Researcher: The target is a DUF1311 domain-containing protein from Pseudomonas: MKSVIAGSMLALSSQAMAGSECGQFISDVDIIECVTQESERADARLDDTFQSLLDELESQGQNNPHALEARELLIRAQNQWAAFRKTDCDAQFALDQGGSVRLPAYQFCMIDHAQQREQQLEGFID

The starting nanobody, numbered sequentially along its chain, is: QVQLVESGGGLVQAGGSLRLSCAASGYNFDILVAGWFRQAPGKEREGVAAMYWDHDITLYADSVKGRFTISRDKGKNTVYLQMDSLKPEDTATYYCAALVSNGGTGLRLQWGQGTQVTVSS

Folding the sequences together gives this model.
Amino acid sequence: MKSVIAGSMLALSSQAMAGSECGQFISDVDIIECVTQESERADARLDDTFQSLLDELESQGQNNPHALEARELLIRAQNQWAAFRKTDCDAQFALDQGGSVRLPAYQFCMIDHAQQREQQLEGFID
Amino acid sequence: QVQLVESGGGLVQAGGSLRLSCAASGYNFDILVAGWFRQAPGKEREGVAAMYWDHDITLYADSVKGRFTISRDKGKNTVYLQMDSLKPEDTATYYCAALVSNGGTGLRLQWGQGTQVTVSS
């Protein structure tokens, strides 16, 4: 006699639901804190990816001086990207100020840019 | 490293006023968002007020709307909380928090150490 294990369709990972939990807060200030923590985490992931890429290019530089040149240019590009992100998000947020602004649109803009940049950097060597 | 230091807490009678200050100091940083939070003993921390540093947008918890005012002085890297018409239920440790960056990267949510506000009946 063989036992059949029924899969639970109700099992959800708490990790997959973490980002959606910011919408559960009623207070606008608590929503701001929650999404601000998400923006901190997105930037931490981006920084980890960026540092790993710089370390890889430094390692390749032992045999390829062009890898060291790429490393220097990426540092400069990242600084320019950061300035671009802030100005872009300032512009989008200024446009939203004319409406019913209750959501942390600024932090969502910052998160979206960080995630896109993380993907760009992950693809740099690949 | 950015450091946030709160001041201005104390003991006040119900109906009174206090003004909290939070000074940010450090090397090469920008403040993007700043806010005030509070925690009473045995309760979860709750948001009180927040503002966007480079925009004229402020947000308040419903329990403090009309009584509290958040503001900042960009030249001093300081955020303020003016608390008027204080009630015993406003008694808590008040924390300053700020989302800061270094040249637009490395976003960090920094917290102060807190300042006690006690409102007596």

Modeller: All structures and binding effects here are computed, and only experiments could confirm them.

Researcher: The first mutant changes the binder's Ile57 to Val in CDR2 and Leu99 to Gln in CDR3. Ile57 rests on target Phe93 and Gln97, and Leu99 on target Thr36. What happens?

Modeller: Predicted affinity increases, making this the reference. Both residues keep their packing partners, and Gln99 adds hydrogen bonds to target Ser39 and Gln107. Binder Arg108 also meets target Glu40. Neither edit can be credited separately.

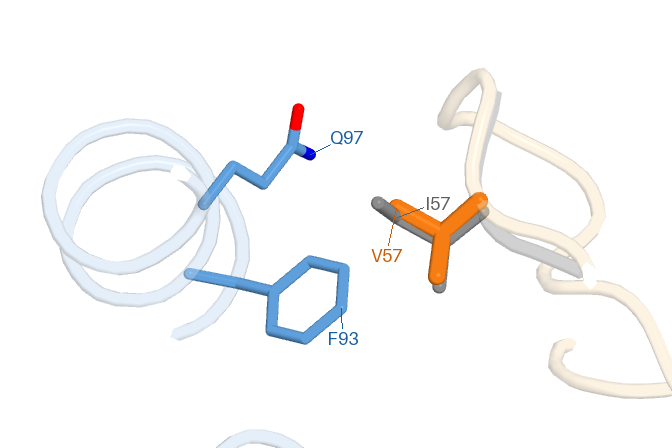
Ile57 to Val beside target Phe93 and Gln97, with the old side chain gray, the new one orange and target residues blue. In every panel, a dashed line is a polar contact in that particular model; the description keeps to bonds found in a majority of the models.

Researcher: What about Gln99 back to Leu, Thr105 to Ser and Arg108 to Lys? Gln99 makes those hydrogen bonds, Thr105 touches target Ala82, and Arg108 lies against Glu40.

Modeller: The modelled interaction gets stronger, and the reference takes all three. Lys108 forms a salt bridge with Glu40, binder Gly103 gains a backbone hydrogen bond to target Ala83, and Ser105 only grazes the surface. These gains may outweigh the bonds that Leu99 gives up.

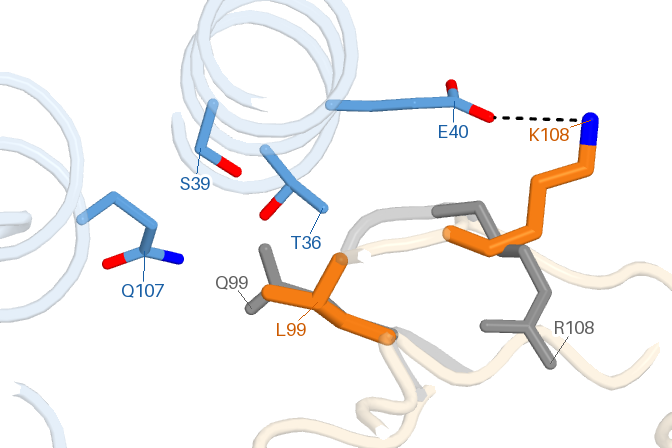
Gln99 to Leu and Arg108 to Lys, with target Thr36, Ser39, Glu40 and Gln107.

Researcher: Asp54 in CDR2 forms a salt bridge with target Lys86 but sits near the like-charged target Asp90. How does Asp54 to Lys fare?

Modeller: It is predicted to be severely damaging, and no reliable binding arrangement emerges. Pairing with Lys86 probably matters more than relieving repulsion from Asp90.

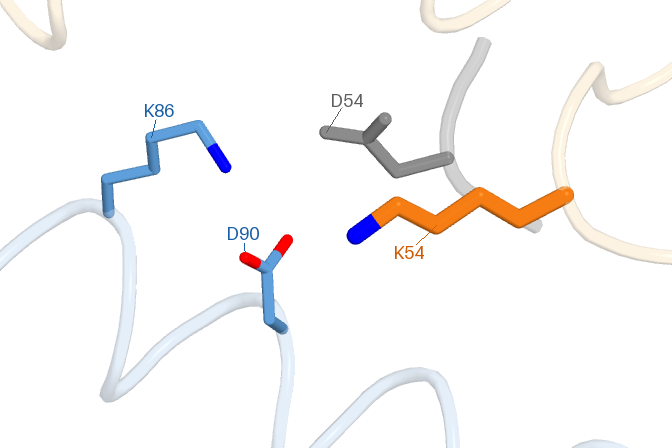
Asp54 to Lys near target Lys86 and Asp90.

Researcher: And Asp54 to His, at the same salt bridge?

Modeller: Predicted affinity decreases sharply. His54 finds no lasting partner, and three backbone hydrogen bonds from CDR3 disappear, although binder Asp30 now pairs with Lys86. Both substitutions suggest that position 54 needs its negative charge.

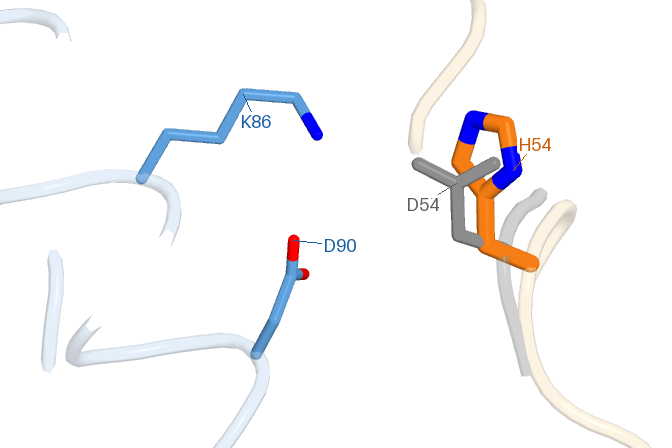
Asp54 to His near target Lys86 and Asp90.

Researcher: Next come Tyr52 to Met, Ser105 to Arg and Leu107 to Ile. Tyr52 packs against target Ile32, Phe93, Tyr106 and Gln107, hydrogen bonding to the last. Ser105 is barely engaged. Leu107 contacts target Ser39, Asp43 and Met110, with a backbone bond to Asp43.

Modeller: The combination is predicted to diminish binding. Arg105 pairs with target Asp47, but Met52 moves to target Asp90, Phe93 and Ala94, and Ile107 keeps only Met110. The nanobody shifts, breaking the framework links from its Arg45 to target Glu33 and its Gly47 to target Asp30. The new salt bridge apparently cannot compensate.

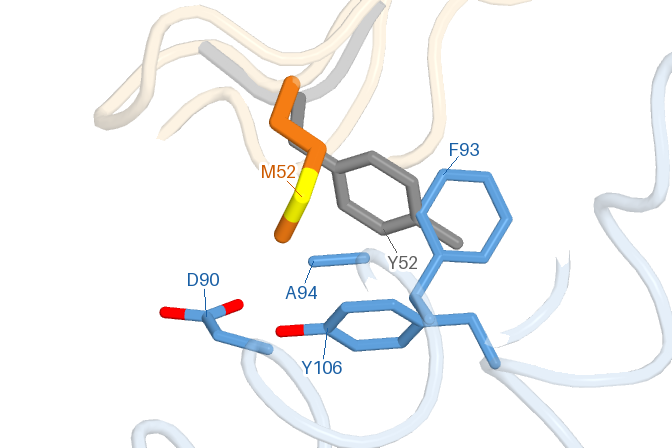
Tyr52 to Met, with the old binder overlaid on the new pose, near target Asp90, Phe93, Ala94 and Tyr106.

Researcher: Val33 in CDR1 just brushes target Ile32 and Gln107. What does Val33 to Ile do?

Modeller: That is predicted to be advantageous, and it joins the reference. Ile33 packs against Gln107, so its extra carbon plausibly fills a small gap, even though binder Leu59 loses touch with target Asp28.

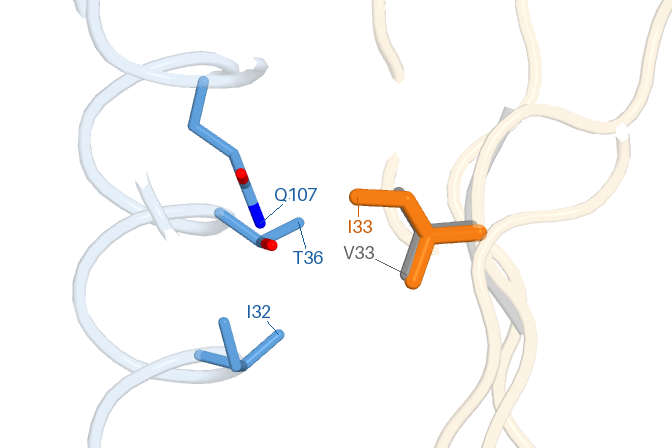
Val33 to Ile among target Ile32, Thr36 and Gln107.

Researcher: Consider Leu32 to Ile with Ser105 to Trp. Binder Leu32 lies on target Lys86 and Tyr106, while Ser105 skims target Asp43, Ala82 and Arg85.

Modeller: The modelled interaction gets weaker. Trp105 reaches target Gln78, Asn79 and Ala82, and its backbone bonds to Arg85. However, binder Ile32 loses Lys86, and both Ile33's packing and Tyr52's hydrogen bond with target Gln107 go. Either edit could be disturbing that central patch.

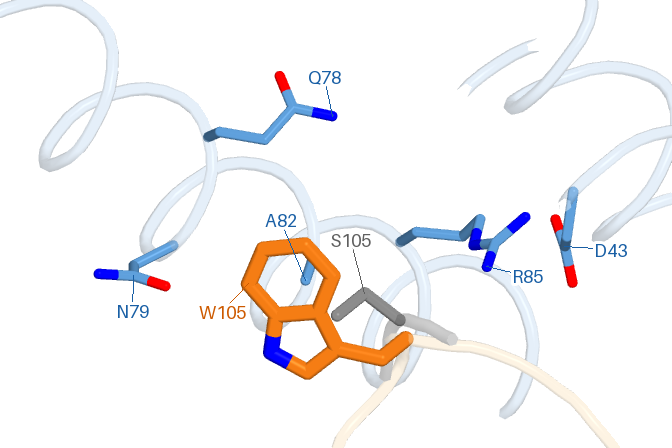
Ser105 to Trp, with target Asp43, Gln78, Asn79, Ala82 and Arg85.

Researcher: What about Leu107 to Tyr alone, where leucine nestles against target Ser39, Asp43 and Met110?

Modeller: Predicted affinity decreases greatly, with no dependable pose. The aromatic ring may be too bulky for the space that leucine occupies.

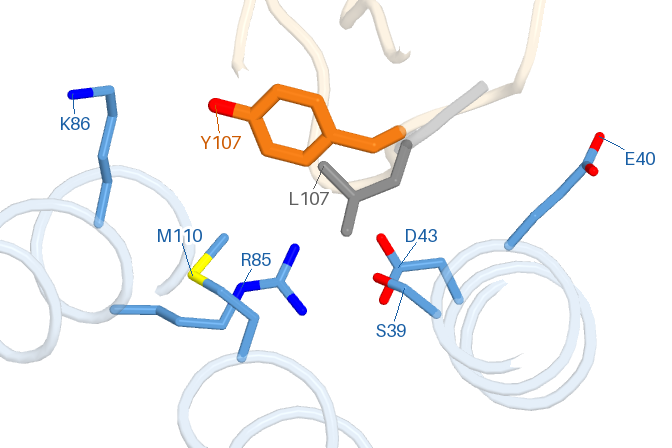
Leu107 to Tyr amid target Ser39, Glu40, Asp43, Arg85, Lys86 and Met110.

Researcher: Suppose we change that same Leu107 to Ser, plus His55 to Pro. His55 hydrogen bonds to target Asp90 and Gln97 and packs against Asp90 and Phe93.

Modeller: Together they are predicted to be very damaging. The binder repositions, and both new residues hardly reach the target. Proline cannot supply histidine's hydrogen bonds and serine lacks leucine's hydrophobic bulk, so both could contribute.

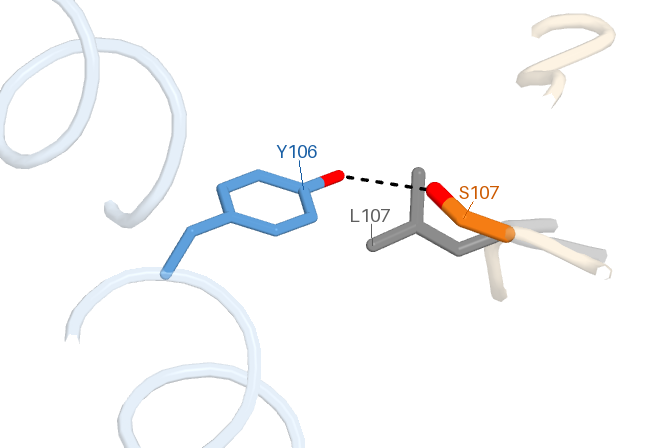
Leu107 to Ser near target Tyr106, with the old binder overlaid on the new pose.

Researcher: In the reference, Tyr52 touches target Phe93, Tyr106 and Gln107, and hydrogen bonds to Gln107 and the backbone of target Leu103. How about Tyr52 to Val?

Modeller: The modelled interaction gets much weaker. Val52 touches only Phe93 and Leu103, the pose moves, and binder His55 loses both hydrogen bonds. Tyrosine's reach and polar tip likely help hold CDR2 in place.

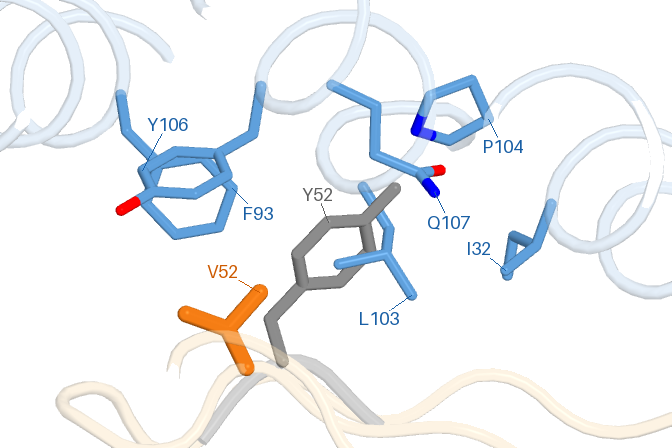
Tyr52 to Val, with target Ile32, Phe93, Leu103, Pro104, Tyr106 and Gln107.

Researcher: And that same Tyr52 to Phe, with Leu59 to Asn? Leu59 rests on target Ile32 and Leu103.

Modeller: This mutant is predicted to diminish binding greatly, and it has no convincing placement. Phenylalanine lacks the hydroxyl, while asparagine brings a polar group to a hydrophobic patch. Their effects cannot be separated.

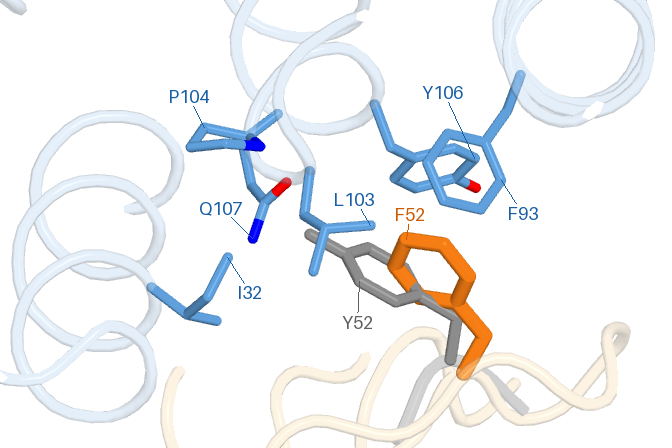
Tyr52 to Phe, overlaid on the earlier design's pose, with target Ile32, Phe93, Leu103, Pro104, Tyr106 and Gln107.

Researcher: Gly106 in CDR3 makes a backbone hydrogen bond to target Asp43. What follows from Gly106 to Ala?

Modeller: Predicted affinity decreases. Ala106 packs against target Asp43 and Asp47, but that hydrogen bond goes, as does the one from binder Gly104 to target Arg85. Even a methyl group seems to disturb this loop.

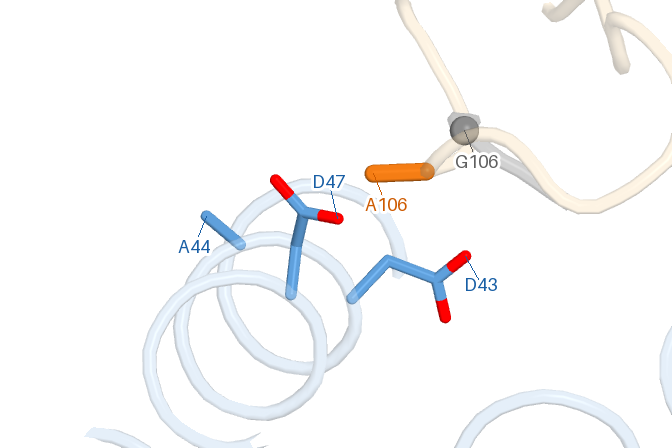
Gly106 to Ala beside target Asp43, Ala44 and Asp47.

Researcher: What about Leu59 to Ile, at the contact with target Ile32 and Leu103?

Modeller: It is predicted to be tolerated, with essentially no change, so the reference stays. Ile59 keeps Ile32 and trades Leu103 for target Asp28 and Val29, apparently an even exchange.

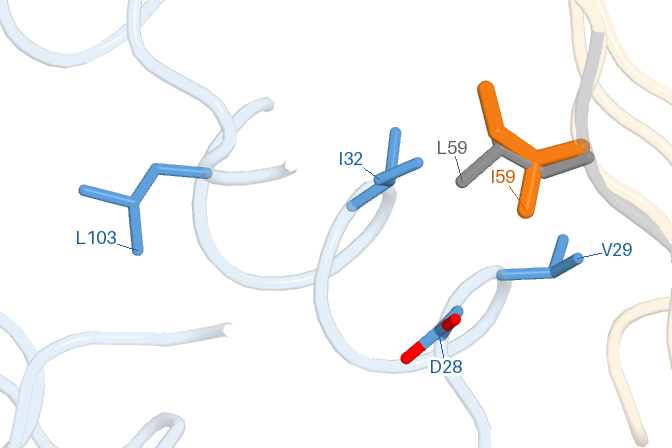
Leu59 to Ile, with target Asp28, Val29, Ile32 and Leu103.

Researcher: Now take Val57 to Ile, Ser105 to Thr and Lys108 to Arg, all starting residues. Val57 packs on target Phe93 and Gln97, while Ser105 and Lys108 make only glancing contacts in the reference.

Modeller: The modelled interaction gets weaker. Their own contacts change little, though binder His55 loses its hydrogen bond to Gln97. That may contribute, but the contacts do not single out an edit.

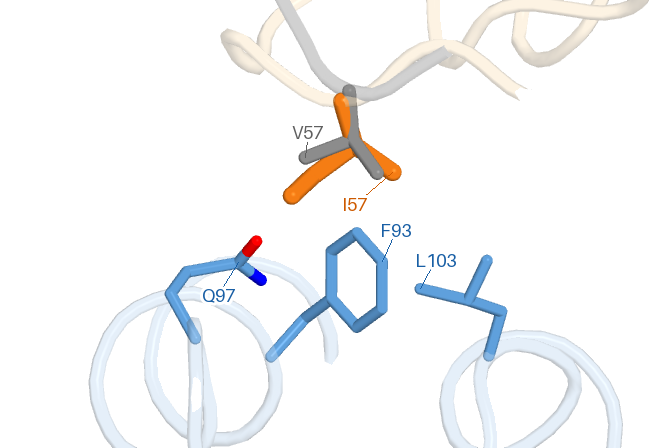
Val57 to Ile near target Phe93, Gln97 and Leu103.

Researcher: And Gly106 to Ser, at the backbone bond to target Asp43?

Modeller: A large decrease in affinity is predicted. Ser106 bonds to target Asp47 instead, while binder Leu32, His55 and Val57 each lose a contact. As with alanine, the loop probably needs glycine's small size or flexibility.

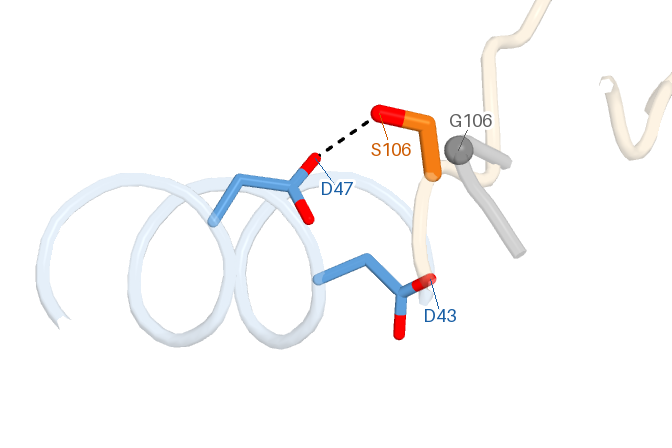
Gly106 to Ser beside target Asp43 and Asp47.

Researcher: Which design is best overall?

Modeller: The reference carrying Val33 to Ile, Ile57 to Val, Thr105 to Ser and Arg108 to Lys. Its predicted binding is far stronger than the starting design's, with a confidently modelled interface: QVQLVESGGGLVQAGGSLRLSCAASGYNFDILIAGWFRQAPGKEREGVAAMYWDHDVTLYADSVKGRFTISRDKGKNTVYLQMDSLKPEDTATYYCAALVSNGGSGLKLQWGQGTQVTVSS

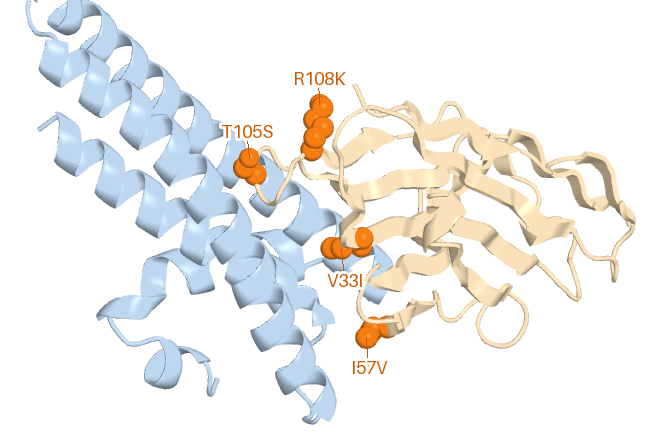
The final complex, with the target pale blue, the binder pale orange and side chains that differ from the start as orange spheres.

Researcher: So what does this target want from a binder?

Modeller: In CDR2, the predictions favor Asp54 opposite target Lys86, Tyr52 reaching target Leu103 and Gln107, and probably His55 bonding to target Asp90 and Gln97. In CDR3, they favor Gly106 and Leu107, whose backbones engage target Asp43. Framework residues Phe37, Arg45 and Trp111 gather around target Glu33, though none is varied here.

Modest aliphatic side chains suit the surroundings: Ile at binder position 33, Leu or Ile at 59, and Val at 57, which is only assessed alongside other edits. The predictions argue against removing the charge at 54, shrinking Tyr52, adding a side chain at 106 or putting a bulky ring at 107.